Q: The target is a tetratricopeptide repeat-containing protein from Desulfobulbaceae.

Target sequence: MQKLLFALFLLAMSAGSAAAHGDISKLPDSVQIMQYKMLLYMDANDAETKNNLAMAYVRTKQLDLAVQELEGVLKKDTSNFDALDGMGIILLKQKKADEALKYLERALAINDKDAMLHVHFSLVHEQLKQAEQATAALKKAGELAPGPEGAAAVQNEIKLISQS

Starting minibinder sequence: DLEEVKEKLKKYSDSGNKEIKKLIKDVIEFLEKMDNKDLSFEETEKSLMKIFEKYKESREKSKKPPYDDIFFLVNNYVVKKLVKRLQ

Computed backbone of the complex, before any changes:
Amino acid sequence: MQKLLFALFLLAMSAGSAAAHGDISKLPDSVQIMQYKMLLYMDANDAETKNNLAMAYVRTKQLDLAVQELEGVLKKDTSNFDALDGMGIILLKQKKADEALKYLERALAINDKDAMLHVHFSLVHEQLKQAEQATAALKKAGELAPGPEGAAAVQNEIKLISQS
Amino acid sequence: DLEEVKEKLKKYSDSGNKEIKKLIKDVIEFLEKMDNKDLSFEETEKSLMKIFEKYKESREKSKKPPYDDIFFLVNNYVVKKLVKRLQ
Repeated sequence: MQKLLFALFLLAMSAGSAAAHGDISKLPDSVQIMQYKMLLYMDANDAETKNNLAMAYVRTKQLDLAVQELEGVLKKDTSNFDALDGMGIILLKQKKADEALKYLERALAINDKDAMLHVHFSLVHEQLKQAEQATAALKKAGELAPGPEGAAAVQNEIKLISQS
Repeated sequence: DLEEVKEKLKKYSDSGNKEIKKLIKDVIEFLEKMDNKDLSFEETEKSLMKIFEKYKESREKSKKPPYDDIFFLVNNYVVKKLVKRLQ
């Protein structure tokens, strides 16, 4: 019965559910935040939804709320890649590169092939005035996200984190 | 459209227990209020969550199916309406 309900629900949502995370991410940020909060009413322990909510809070400059969501994820899963990376992003925006590095190194140990993670490392190295390491990290990001779409994603990530 | 959503909600009320019937009444009142005035996103979220929080214990006991179906039907309408307002 629960499987059938979940399948029927996924069919109702899954006219956009495989694309639903993509479709949600294309909505205005205020609508995304509301939608993620409603999903968390359905499943309060959904780490992916909490991580997505945290990033929407980052984009809307609600960093305290973003930290609350990510810390909630890390309490239950200390090795959650997206939550570790998200903490790094928040600390970078706060100009706390030394603290960001601690979270980003933990994320790197889990997955070293994520292009945006290497963008975050390049920004850490920039804040620490380590130009060679910043350049090397940005080069790695470009290798992991090739082509015009990848280059655009890299630039958008830099813009998100570097702007106050 | 609102009338289509209300018709679907009434089907749950017709087959539901006293808790479901009360939930459907609360939800229809909210949807009609939302159609009659522009609530802020914060007011909309808080009001909708306040309604569903009243039934949280009943939802957990019921294995969730009728409450979750109602929640997603309502949320889908609300999201569509808020998105149109931003365009």

A: All structures and binding effects here are computed predictions, not experimental measurements.

Q: Is R59K+D68M predicted to strengthen or weaken binding?

A: It is predicted to weaken it. The substitutions sit in binder helices 3 and 4, but neither design settles reliably on the target, so contacts offer no explanation. The starting sequence remains the working design.

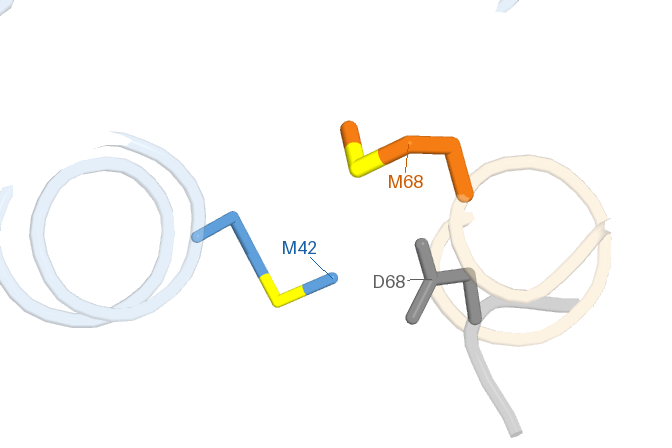
D68M near target Met42, with the old side chain gray, the new one orange and the target residue blue. Throughout, dashed lines are the polar contacts of just the one model drawn; a bond that most other predictions lack is treated as absent in the text.

Q: Does F41L outperform the working design at binding?

A: Yes, it is predicted to, and it is carried forward. The binder now has a defined placement, with Leu41 in helix 3 against target Ser30, Val31 and Met34. Leucine may fit this largely nonpolar patch better in this sequence, though there are no reliable earlier contacts to compare.

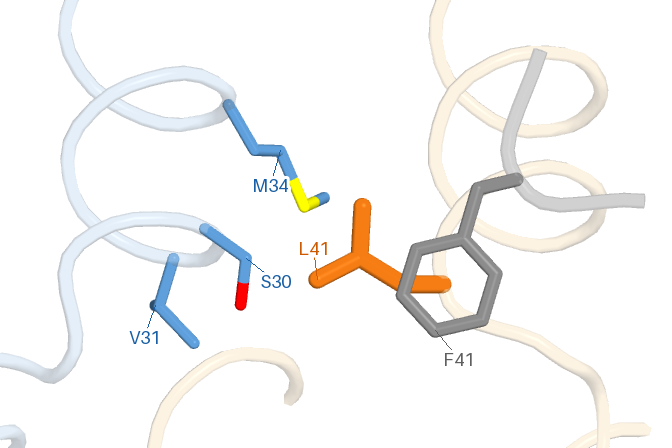
F41L beside target Ser30, Val31 and Met34.

Q: Is F52I+E53W+F72R+L82M predicted to be the better binder?

A: No, it is predicted to be far worse and is dropped. In the working design, Phe52 rests on target Tyr41, which Glu53 grazes; Phe72 meets target Phe6, Phe9 and Leu39; and Leu82 meets target Met34. The variant has no dependable placement. Putting charged arginine among nonpolar residues may contribute, but no substitution is isolated.

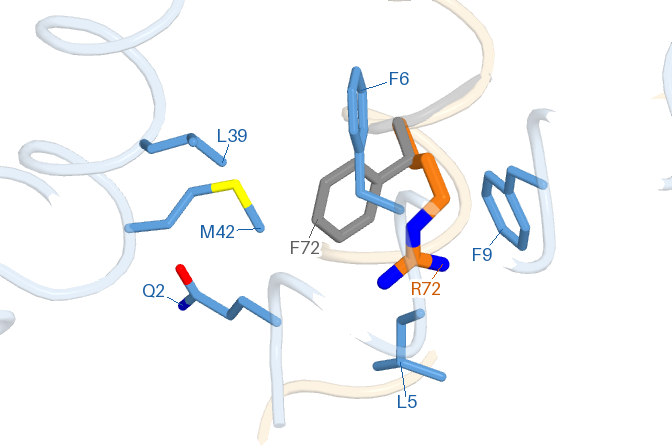
F72R laid onto the earlier pose, with target Gln2, Leu5, Phe6, Phe9, Leu39 and Met42.

Q: Does E53K+K64D+D69K+V78A leave binding intact?

A: Yes, and predicted binding improves, so all four are kept. Binder Lys53 lies against target Tyr41, which glutamate only grazes, and Lys69 gains contact with target Phe9. Lysine's long carbon chain may suit these rings. Binder loop position 64 stays off the interface, and Ala78 gives up a faint touch on target Met34. Binder Arg59 loses its hydrogen bond to target Met42, and Phe71 its packing there.

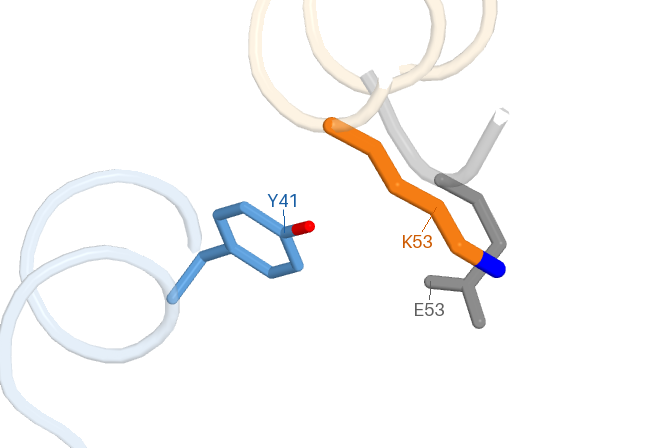
E53K beside target Tyr41.

Q: What is the predicted binding consequence of L48E?

A: Decline. It is a large one, so Leu48 stays. Both side chains reach from helix 3 to target Met38, suggesting that burying a charge against methionine is costly. Binder Phe71 gains contact with Met38 while Phe52 loses it, and Phe72 leaves target Met13.

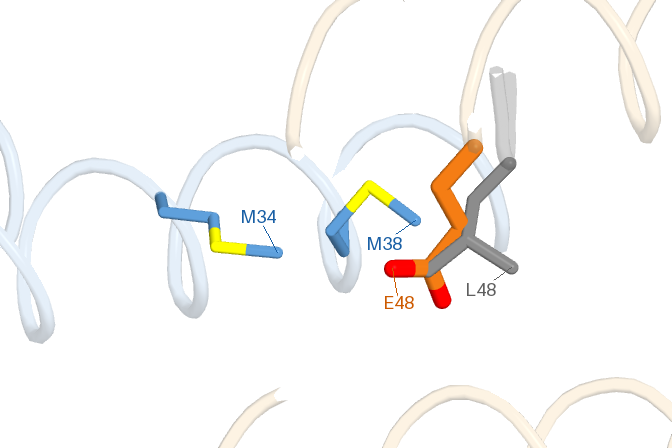
L48E beside target Met34 and Met38.

Q: Is E7K expected to strengthen or weaken binding?

A: Neither; predicted binding stays about the same. This helix 1 position makes no lasting target contact with either charge, which probably explains the tolerance. The working design keeps Glu7.

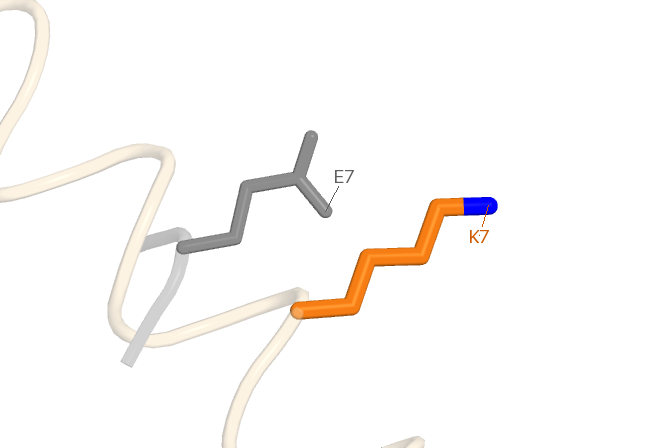
E7K, with no target residue close enough to draw.

Q: Does R59L+E60N+L82I+V83I outperform the working design?

A: No, it is predicted to underperform and is set aside. In helix 3, position 59 leaves target Met42 and position 60 stops brushing target Gln2. In helix 4, Ile82 still meets target Met34, while Ile83 settles on target Leu27, which valine only skims. The binder shifts, gaining a hydrogen bond from Lys56 to target Tyr41 but losing one from Asn75 to target Gln35. The losses may outweigh the gains.

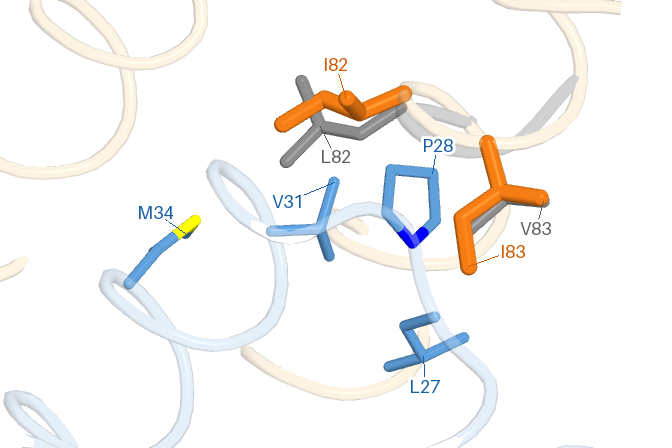
V83I and L82I with target Leu27, Pro28, Val31 and Met34.

Q: Is E45P+F52Y+K69L+V83L predicted to be the better binder?

A: No, it is predicted to be much worse and is discarded. In the working design, Glu45 lies against target Met34 and forms a salt bridge with target Lys37, while Phe52 and Lys69 meet target Met38 and Phe9, respectively. The variant cannot be placed with confidence. Proline removes the charge and may distort helix 3, although the other substitutions could share the blame.

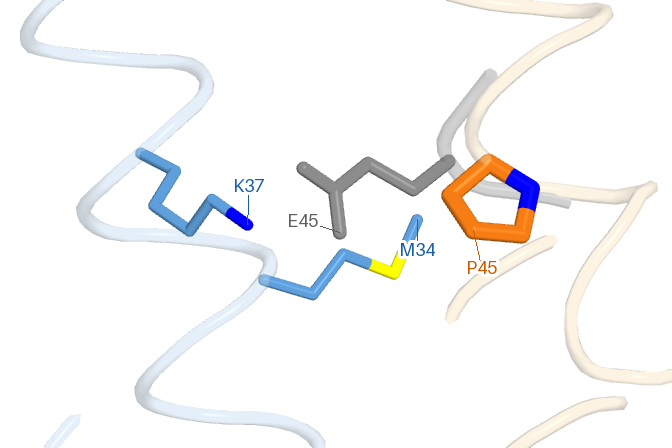
E45P laid onto the earlier pose, with target Met34 and Lys37.

Q: Does R59F+E60L+K69D+N76E leave binding intact?

A: No, it impairs predicted binding and is not kept. Binder Phe59 retains target Met42 and adds Phe6, and Leu60 makes a backbone hydrogen bond to target Gln2. However, Asp69 loses lysine's contact with target Phe9, and position 76 remains peripheral. Two new negative charges near a nonpolar target helix may cost more than the added contacts return.

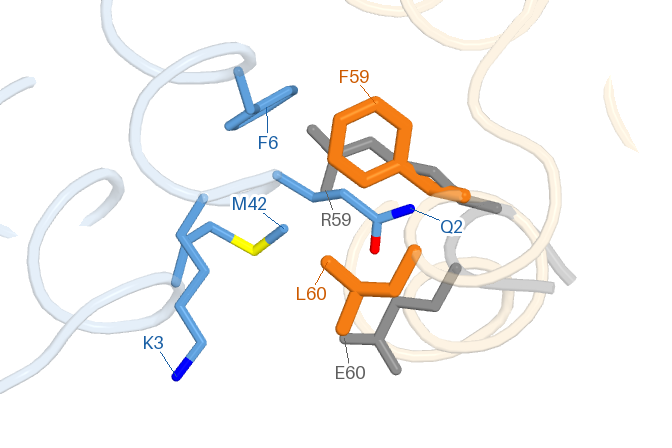
R59F and E60L with target Gln2, Lys3, Phe6 and Met42, the old binder laid onto the new pose.

Q: What verdict describes the predicted effect of L41F+F52L?

A: Improvement. This becomes the working design. Binder Phe41 covers the same target residues as leucine, while Leu52 reaches target Tyr41 and Met42 as well as Met38. The binder shifts, bringing its Leu48 onto target Met34 and letting its Lys56 meet target Met42 and hydrogen-bond to the Tyr41 backbone. A smaller residue at 52 may let helix 3 seat better, though this round does not separate the substitutions.

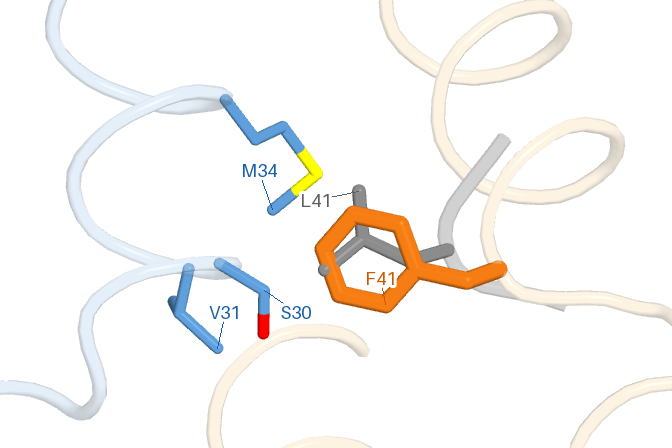
L41F beside target Ser30, Val31 and Met34.

Q: Is F41Q+F71M predicted to strengthen or weaken binding?

A: Neither; the prediction is similar, and the working design stands. Binder Gln41 trades packing for hydrogen bonds to target Ser30, including its backbone, which may compensate. In helix 4, Met71 keeps target Phe9 but loses Met38.

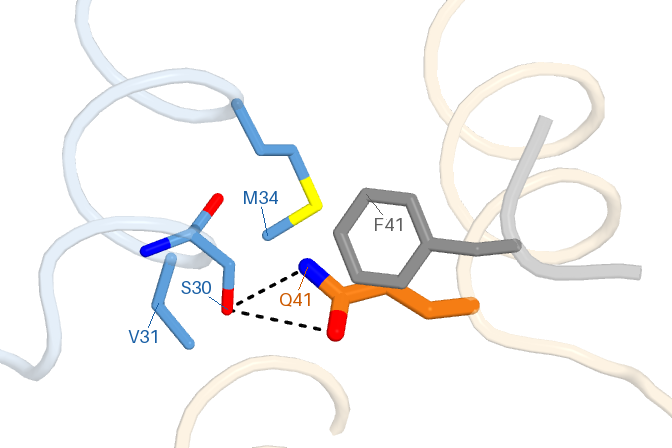
F41Q beside target Ser30, Val31 and Met34.

Q: Does M49F outperform the working design?

A: Yes, in the prediction it does, and it is adopted. In helix 3, Phe49 keeps methionine's contacts with target Met38 and Tyr41 and adds Lys37. Its broad, rigid ring probably covers this patch more fully, making up for binder Phe72 losing target Met13.

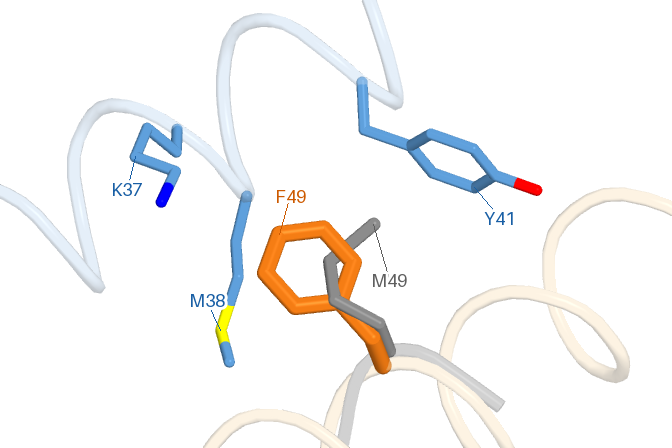
M49F beside target Lys37, Met38 and Tyr41.

Q: Is D68P+F72G predicted to be the better binder?

A: No, it is predicted to be comparable, so neither substitution is kept. Removing the Phe72 ring from helix 4 gives up packing on target Leu5 and Phe9, leaving a light touch on Ala12. The binder shifts and its Phe71 leaves target Met38, but Pro68 picks up target Leu5, perhaps offsetting the losses.

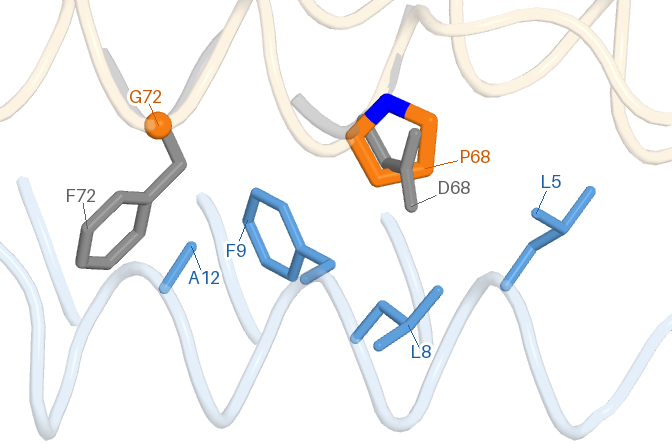
F72G and D68P with target Leu5, Leu8, Phe9 and Ala12, the old binder laid onto the new pose.

Q: Does P66A leave binding intact?

A: Yes, predicted binding is essentially untouched. Neither residue at this binder loop position engages the target consistently, so there is probably little to gain or lose. Pro66 stays.

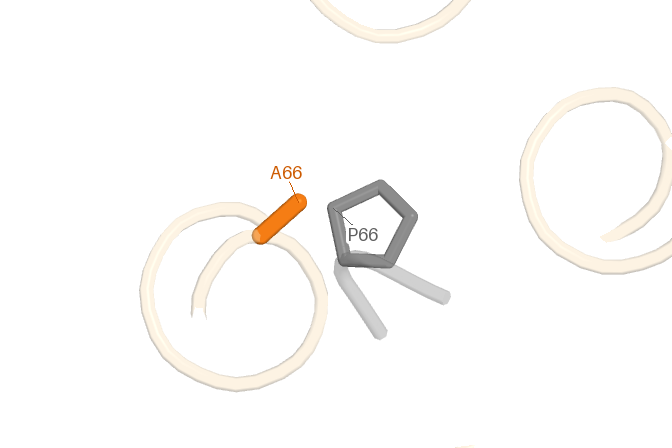
P66A, with no target residue near enough to show.

Q: What is the predicted binding consequence of F72G+K80A?

A: None. The two are about level, and the working design is unchanged. Binder Gly72 loses target Leu5 and Phe9, while Ala80, also in helix 4, gains only a faint contact with target Ser14. With so little replacing it, the ring appears dispensable.

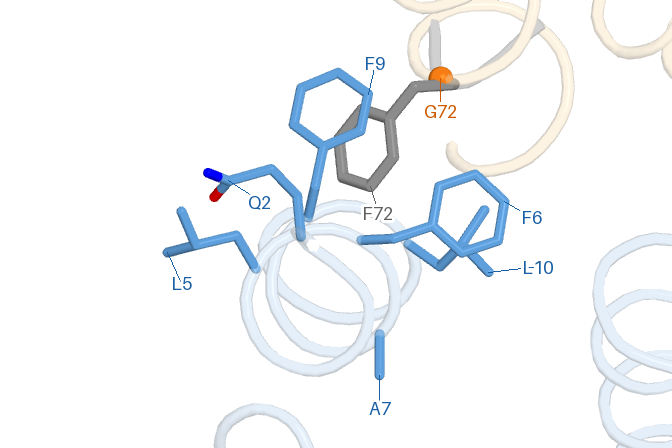
F72G with target Gln2, Leu5, Phe6, Ala7, Phe9 and Leu10.

Q: Is F71M+F72G predicted to strengthen or weaken binding?

A: Neither; predicted binding holds about steady, and the pair is not adopted. The rings' packing gives way to glancing contacts, from Met71 to target Met38 and from Gly72 to target Phe9, Leu10 and Met13. The binder shifts, and its Phe41 leaves target Met34. This suggests that neither helix 4 ring is essential here.

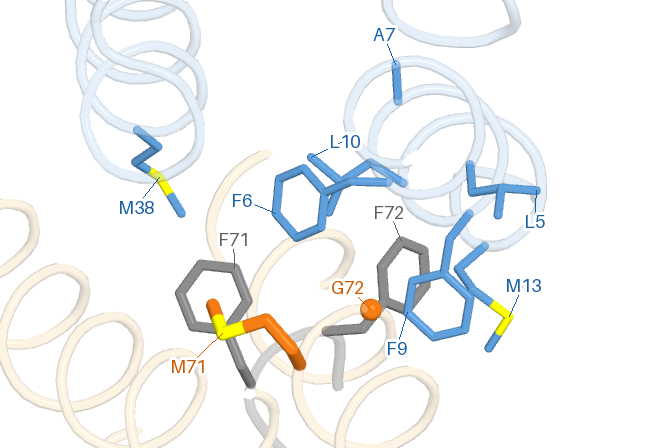
F72G and F71M with target Leu5, Phe6, Ala7, Phe9, Leu10, Met13 and Met38.

Q: Which design is best overall?

A: The one carrying M49F+F52L+E53K+K64D+D69K+V78A, with position 41 back at phenylalanine. It is predicted to bind far better than the start, with a confidently modelled interface.

Final sequence: DLEEVKEKLKKYSDSGNKEIKKLIKDVIEFLEKMDNKDLSFEETEKSLFKILKKYKESREKSKDPPYDKIFFLVNNYAVKKLVKRLQ

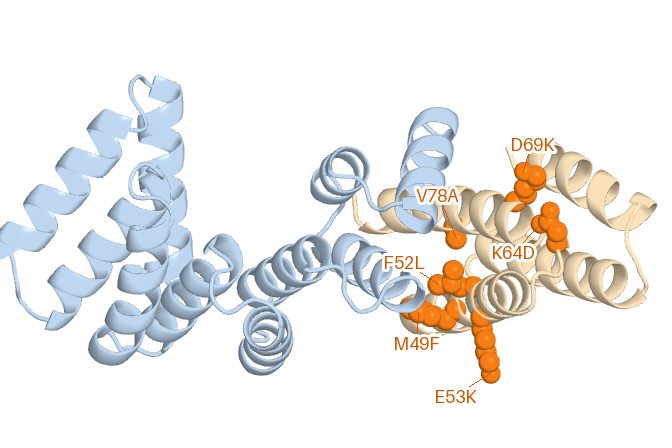
The final complex, with the target pale blue, the binder pale orange and side chains that differ from the start as orange spheres.

Q: What does this target want from a binder?

A: The predictions favor nonpolar side chains along the target helix bearing Met34, Met38, Tyr41 and Met42. Binder helix 3 supplies Leu48, Phe49 and Leu52, with single substitutions supporting the first two. Around them, Glu45 pairs with target Lys37, Lys53 lies on target Tyr41, Tyr55 meets target Met42, and Lys56 and Arg59 hydrogen-bond to the target backbone.

In helix 4, Asn75 hydrogen-bonds to target Gln35, while nonpolar Val79, Leu82, Val83 and Leu86 together cover target Leu27, Pro28, Val31 and Met34, though none is tested alone. Binder positions 41, 71 and 72 appear more forgiving in the later designs.

The predictions argue most directly against a negative charge at binder position 48. Less certainly, since they come with other substitutions, proline at 45, arginine at 72, acidic residues at 69 and 76, and nonpolar replacements for Arg59 are also disfavored.